Nanobody substitutions against the methyltransferase TrmO

The surface this nanobody covers on TrmO, a tRNA methyltransferase from Methanosarcinaceae, is a patch of largely nonpolar strands bordered by loops and a short, polar helix. All structures and binding outcomes here come from computation, and none has been measured experimentally.

Target sequence: MSENNNDISIVMHPIGFVNNSISGPASAREKKDTESLIVLNSEYAEGLDSITDFEKIQVFFYFHLSEGFSMMQKRRYDGKVAGVFASRSPKRPNGIGVTVVDLLKVDDNILHVKGLDAINGTPVLDIKPYIPQ

Starting nanobody: QVKLEESGGGLVQAGGSLRLSCAASGRTFSIFLVGWFRQTPGKERELVAAIFWSDGSTHYADSVKGRFTISRDNAKSTVYLQMNSLKPEDTAVYYCAAFDDSTMRYYWGPGTQVTVSS

Predicted structure:
Amino acid sequence: MSENNNDISIVMHPIGFVNNSISGPASAREKKDTESLIVLNSEYAEGLDSITDFEKIQVFFYFHLSEGFSMMQKRRYDGKVAGVFASRSPKRPNGIGVTVVDLLKVDDNILHVKGLDAINGTPVLDIKPYIPQ
Amino acid sequence: QVKLEESGGGLVQAGGSLRLSCAASGRTFSIFLVGWFRQTPGKERELVAAIFWSDGSTHYADSVKGRFTISRDNAKSTVYLQMNSLKPEDTAVYYCAAFDDSTMRYYWGPGTQVTVSS
């Protein structure tokens, strides 16, 4: 039998970062329709092959400026106190954000997207095509 | 933690050159990315150039392509920004920043002023 697995740790490494004009969370909400660049490390560029088959993609990113979390929080859009998982709050256990964006074009290791609500410098964890169900 | 120290800022004539240095110390083995950012009063901070630590690949803002070069010393944890053909609009405070993927945080230098006179 293997060693005790109750100390399993999951380590994620960014694949790239966001370059845009959005400086903070309030600005991100107001400027979500602006263009952002997703700049991948060039070692991942081959993984973008055929990504332009899709008009929309999911961008997974890390809320690197958020600290701490709570299970119950007041939601911004309706003021209701709700569980963190019934919200998109960055103050969540694992700090993962996900946004469906329009894919405008790809230039080598750089994706041009519209609708990303992440601030400048945000580390990108993953990219998936958006496939509506 | 990663600690950054910048040097090389100053006053330079338009058309001139300047080289900024960013020395990283402390826990540097987890650095994912080092970038140079700049900010002018009343404007948002913008990315100037970035270098990925693993393979040395680079990215540049359109406004500096062909004029600025970011590089890394293979033997040192030091990143450089060579700034050529400087213009008055390059005047800003320049910040070096490193993203450490073990802490998932940016670490920033204190900034250095670059002033380009016409």

Residues are numbered sequentially along each chain, with no antibody numbering scheme. Every substitution is in the nanobody, and each round is compared with the incumbent, the best design so far.

1. What follows from F32L in CDR1? Predicted binding is much weaker, and the starting design remains the incumbent. The nanobody's F32 lies against target P14 and G16, whereas the leucine variant cannot be placed reliably. A broad, flat ring probably covers this stretch better than a smaller, branched side chain.

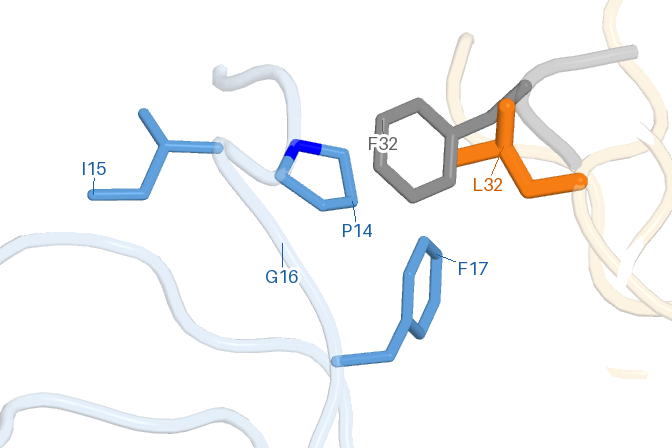
F32L beside target P14, I15, G16 and F17, with the old side chain gray, the new one orange and target residues blue. Each close-up shows one of several predicted models, with close polar atoms joined by dashes; the text goes by what most predictions agree on, which may be fewer bonds.

2. How does H59N in CDR2 fare with F99Y and Y106L in CDR3? The set is predicted to be strongly deleterious and is dropped. In the incumbent, H59 touches target V39 and I110, F99 meets target P14 and P123, and Y106 rests on target H64 and G121, hydrogen-bonding to the G121 backbone. Leucine cannot make that bond, but with no dependable pose, the loss cannot be traced to one substitution.

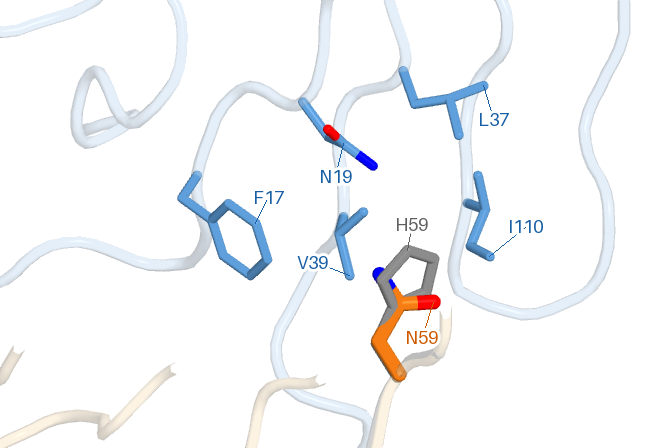
H59N near target F17, V39 and I110, with the variant overlaid on the earlier design's pose.

3. What does A50V do in CDR2? It is predicted to be neutral, so the incumbent stays. Alanine and valine both touch target F17, and the extra methyl groups appear to fit without reaching a new partner.

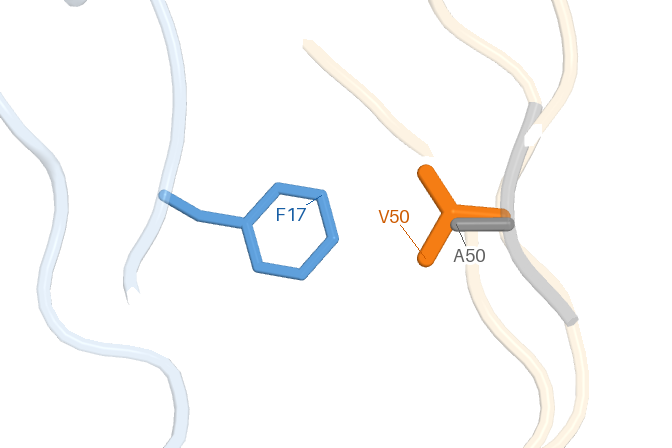
A50V next to target F17.

4. And if A50V is joined by D55T and G56D, also in CDR2? This design comes out ahead in the prediction and becomes the incumbent. The nanobody's V50 still meets target F17. Its D55 sat near the like-charged target E43, whereas T55 nestles against E43 and N41 and hydrogen-bonds to N41. Nanobody S57 gains a hydrogen bond to target S42, and position 56 has no lasting contact before or after. Relief of charge repulsion is a plausible cause, though D55T is not tested alone.

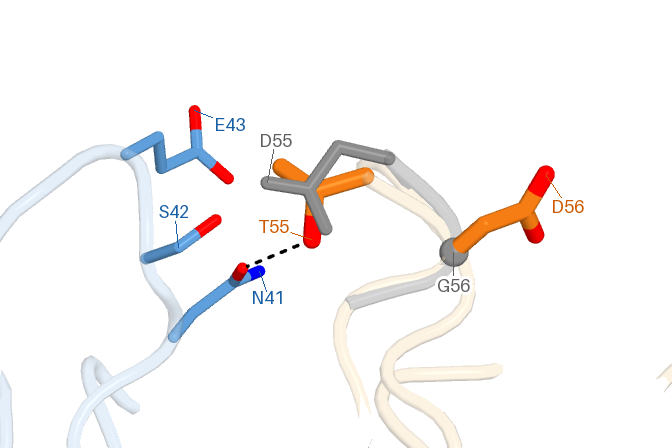
D55T and G56D near target N41, S42 and E43.

5. What is the effect of F52S and S57A in CDR2, with F99S in CDR3? They are expected to reduce affinity sharply and are discarded. The incumbent's F52 spans target F17, V39, L40 and N41, its S57 hydrogen-bonds to target N41 and S42, and its F99 touches target P14, H64 and P123. The variant has no credible pose, perhaps because it sheds both rings and a bonding hydroxyl at once.

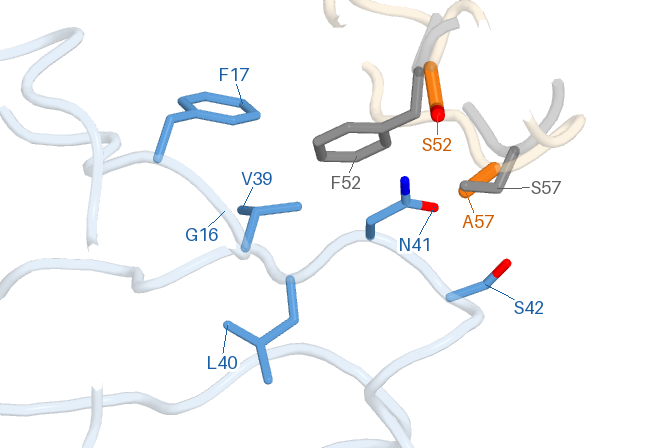
F52S and S57A near target F17, V39, N41 and S42, with the variant overlaid on the earlier design's pose.

6. Where do D101T and S102G in CDR3 leave the design? Predicted binding is improved, and both join the incumbent. The nanobody's D101 hydrogen-bonded to target H13 and touched H13 and P14, while T101 keeps only the P14 contact. Position 102 has no persistent partner either way, and nanobody F99 leaves target H64. These contacts do not explain the gain, which might reflect the removed charge or a more accommodating loop.

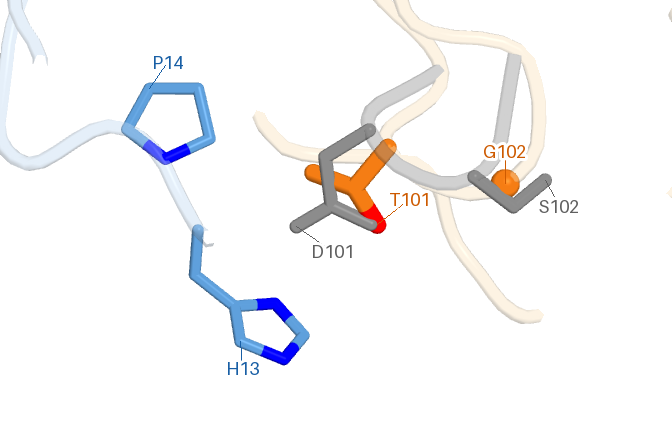
D101T and S102G beside target H13 and P14.

7. What happens with S54R and T55D in CDR2, plus Y106F in CDR3? The variant falls far behind in the prediction and is set aside, with no reliable pose. The incumbent's S54 hydrogen-bonds to target N41 and E43, and arginine may be too bulky there. Aspartate at 55 restores a negative charge near target E43, while phenylalanine at 106 lacks the hydroxyl to bond with target G121. Any of these could contribute.

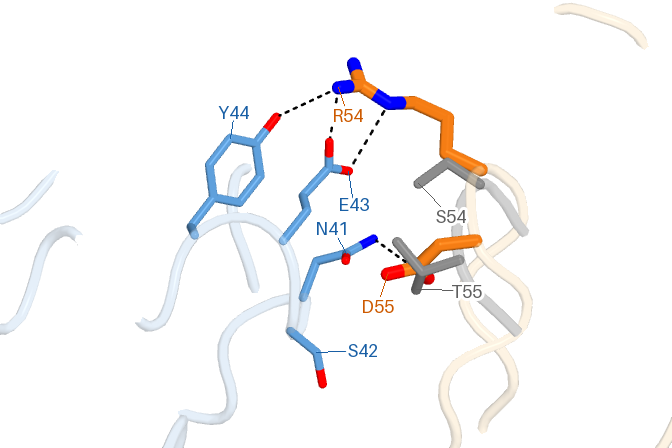
T55D and S54R near target N41, S42, E43 and Y44.

8. How about F52Y in CDR2 with Y106T in CDR3? Predicted binding is greatly reduced, and neither is kept. No trustworthy pose emerges. Tyrosine adds a hydroxyl to the ring that lies against target F17 and V39, and threonine is probably too short to replace Y106 on target H64 and G121. Their effects cannot be separated.

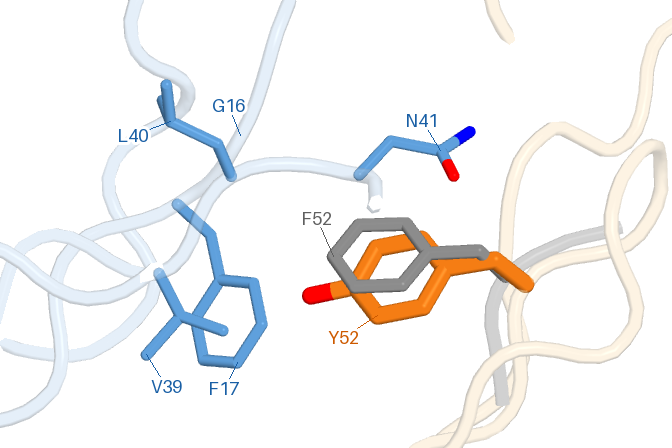
F52Y near target F17, V39, L40 and N41, with the variant overlaid on the earlier design's pose.

9. What comes of H59F in CDR2? It is expected to enhance affinity and is carried forward. In the incumbent, H59 touches target F17 and V39; phenylalanine holds these and also reaches target N19, L37 and I110. The larger, less polar ring seems a closer match for this mostly hydrophobic strand surface.

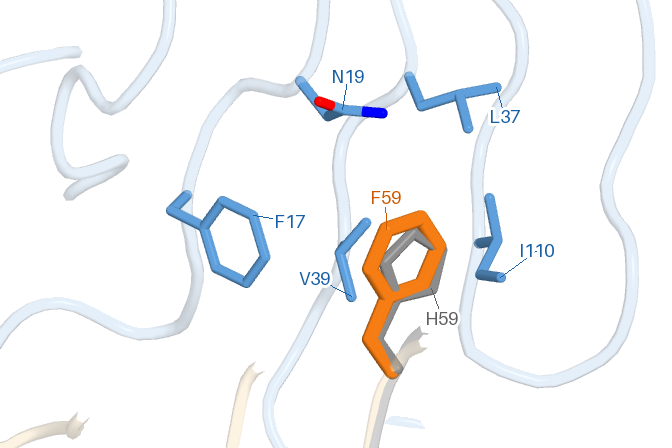
H59F against target F17, N19, L37, V39 and I110.

10. How does the design respond to F99L in CDR3? Predicted binding is essentially unchanged, and the incumbent keeps F99. Leucine retains the contact with target P123 but lets go of P14. Meanwhile, nanobody M104 picks up target H13 and P123, and nanobody F32 reaches target N41, which may offset the loss.

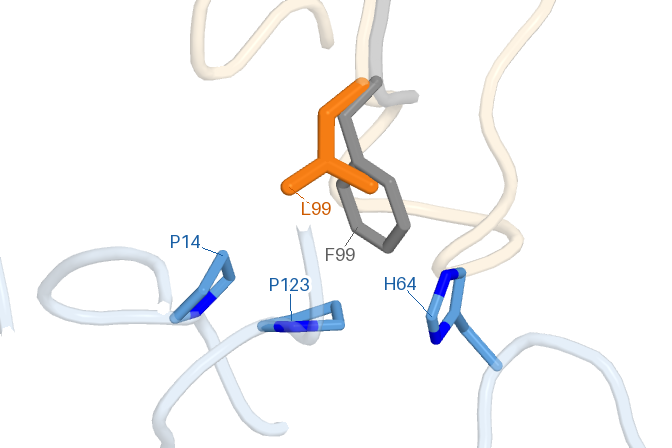
F99L near target P14, H64 and P123.

11. What results from F32L, T55S and R105P, one in each CDR? The combination is predicted to be severely deleterious and is not retained. The incumbent's F32 covers target P14, I15 and G16, its T55 sits against target N41 and E43, and its R105 forms a salt bridge with target E67 that proline cannot make. The variant's placement is uncertain. Since F32L alone did comparable predicted harm in round 1, little can be inferred about the others.

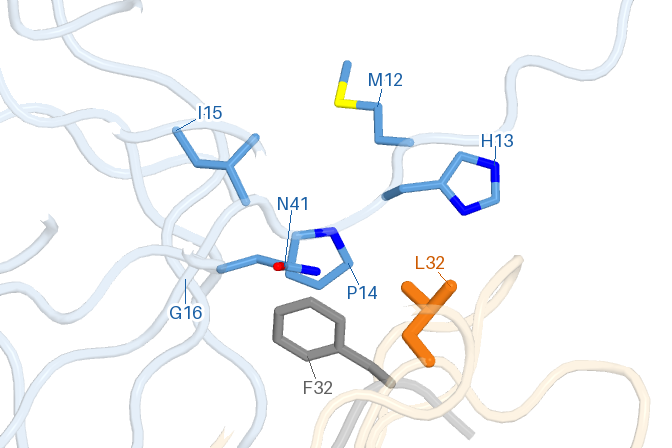
F32L near target P14, I15 and G16.

12. What about F32Y in CDR1, with T101N and Y106F in CDR3? Predicted binding is far weaker, so the incumbent stands. The nanobody's Y32 adds hydrogen bonds to the target backbone at P14, I15 and G16, and N101 trades contact with target P14 for a bond to H13. Its F106 stays on target H64 and G121 but forfeits the backbone bond, and its S57 loses the bond to the target's S42 backbone. The new bonds may not repay those lost, or the cost of burying polar groups.

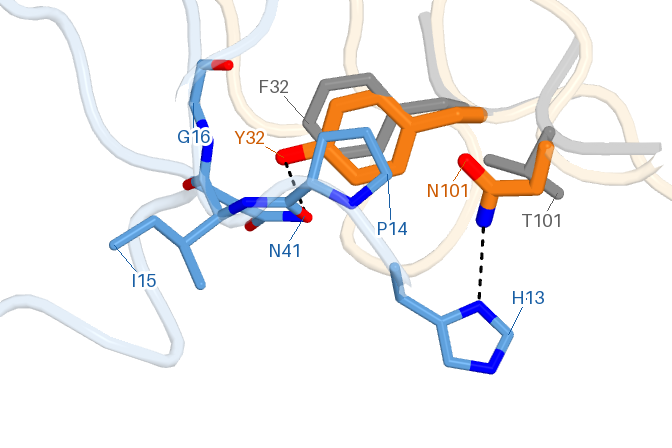
F32Y and T101N beside target H13, P14, I15 and G16.

13. How do F52Q in CDR2 and F99M in CDR3 perform? They come out far behind in the prediction and are dropped. Glutamine bonds to the target backbone at L40 and S42 but abandons the ring's packing on F17, V39 and L40. Nearby, nanobody T55 and S57 loosen their hold on target N41 and S42. Methionine keeps target P123 and loses P14, as nanobody M104 gains target M12 and H13. Because leucine at 99 made a similar trade neutrally, F52Q is the likelier cause.

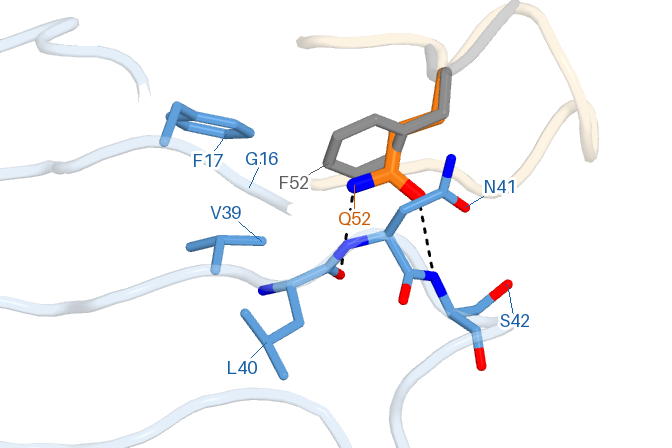
F52Q near target F17, V39, L40, N41 and S42.

14. What do V50G and S54D do in CDR2? The pair is expected to reduce affinity and is not adopted. Glycine gives up valine's contact with target F17. Aspartate still bonds to target N41, but puts a negative charge beside target E43, where serine made a hydrogen bond. Nanobody F52 also gains target G16, and F99 shifts from target P14 to H64. Lost packing and repulsion are both plausible causes.

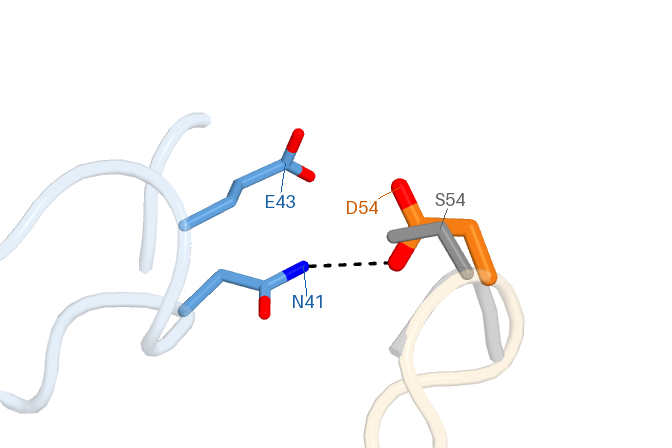
S54D beside target N41 and E43.

15. What is the outcome of S54N, S57A and F59I, all in CDR2? Predicted binding drops steeply, and the incumbent is unchanged. The variant alters both serines that bond to the target's N41–E43 stretch and removes the ring spread across target F17, L37, V39 and I110. Without a convincing pose, each substitution's share is unknown.

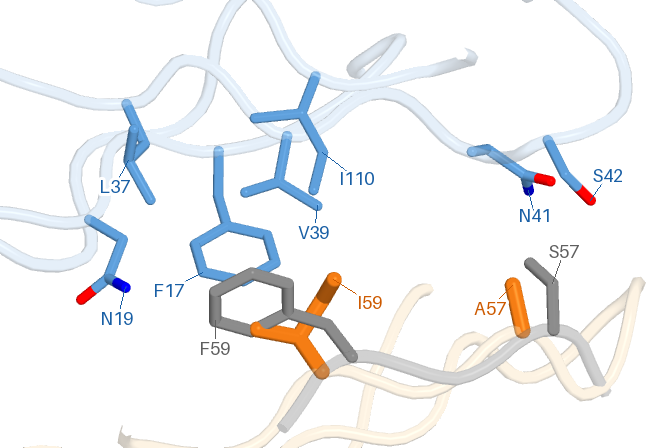
F59I and S57A near target F17, L37, V39, N41, S42 and I110.

16. What does Y106H do in CDR3? It is predicted to be deleterious, and tyrosine stays. Histidine only grazes target H64 and G121 and lacks the bond to the G121 backbone, probably because it is shorter. Farther away, nanobody E44 loses its bond to target S23 and nanobody S57 its bond to the target's S42 backbone, while F99 gains target H64.

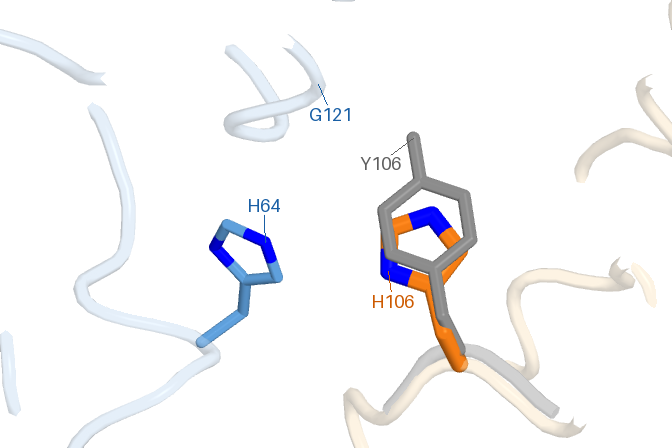
Y106H near target H64 and G121.

The best design overall is the one from round 9, carrying A50V, D55T, G56D, H59F, D101T and S102G. Its modelled interface is confident, and its predicted binding is far stronger than the starting design's.

Final nanobody: QVKLEESGGGLVQAGGSLRLSCAASGRTFSIFLVGWFRQTPGKERELVAVIFWSTDSTFYADSVKGRFTISRDNAKSTVYLQMNSLKPEDTAVYYCAAFDTGTMRYYWGPGTQVTVSS

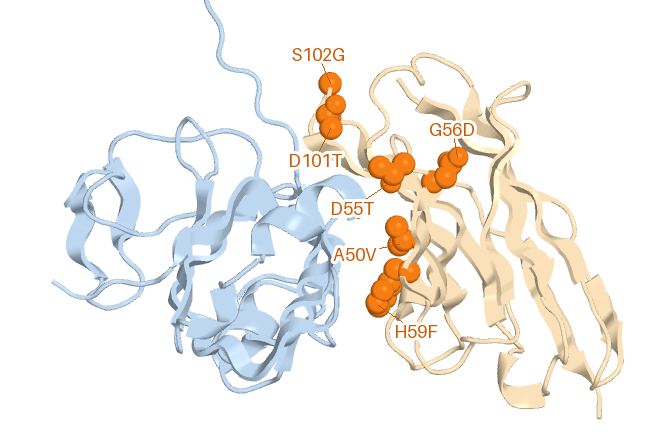
The final complex, with the target pale blue, the nanobody pale orange and side chains that differ from the start as orange spheres.

The predictions favor broad hydrophobic cover of this target: phenylalanine at nanobody position 32 over target P14–G16, and at 52 and 59 around target F17 and V39. Alanine or valine suits nanobody position 50, and phenylalanine or leucine suits 99, against target P123. Along the target's N41–E43 edge, they favor small, uncharged hydroxyl side chains, namely nanobody S54, T55 and S57, though this evidence comes from combined substitutions. In CDR3, they favor the T101 and G102 pair and a tyrosine at 106, long enough to bond with the target's G121 backbone. The nanobody's R105 keeps its salt bridge to target E67, but its worth is never isolated.

They argue against shrinking the nanobody's rings at 32 and 106 and, more tentatively, against placing acidic side chains near target E43 or trading the hydrophobic packing at 52 for new hydrogen bonds.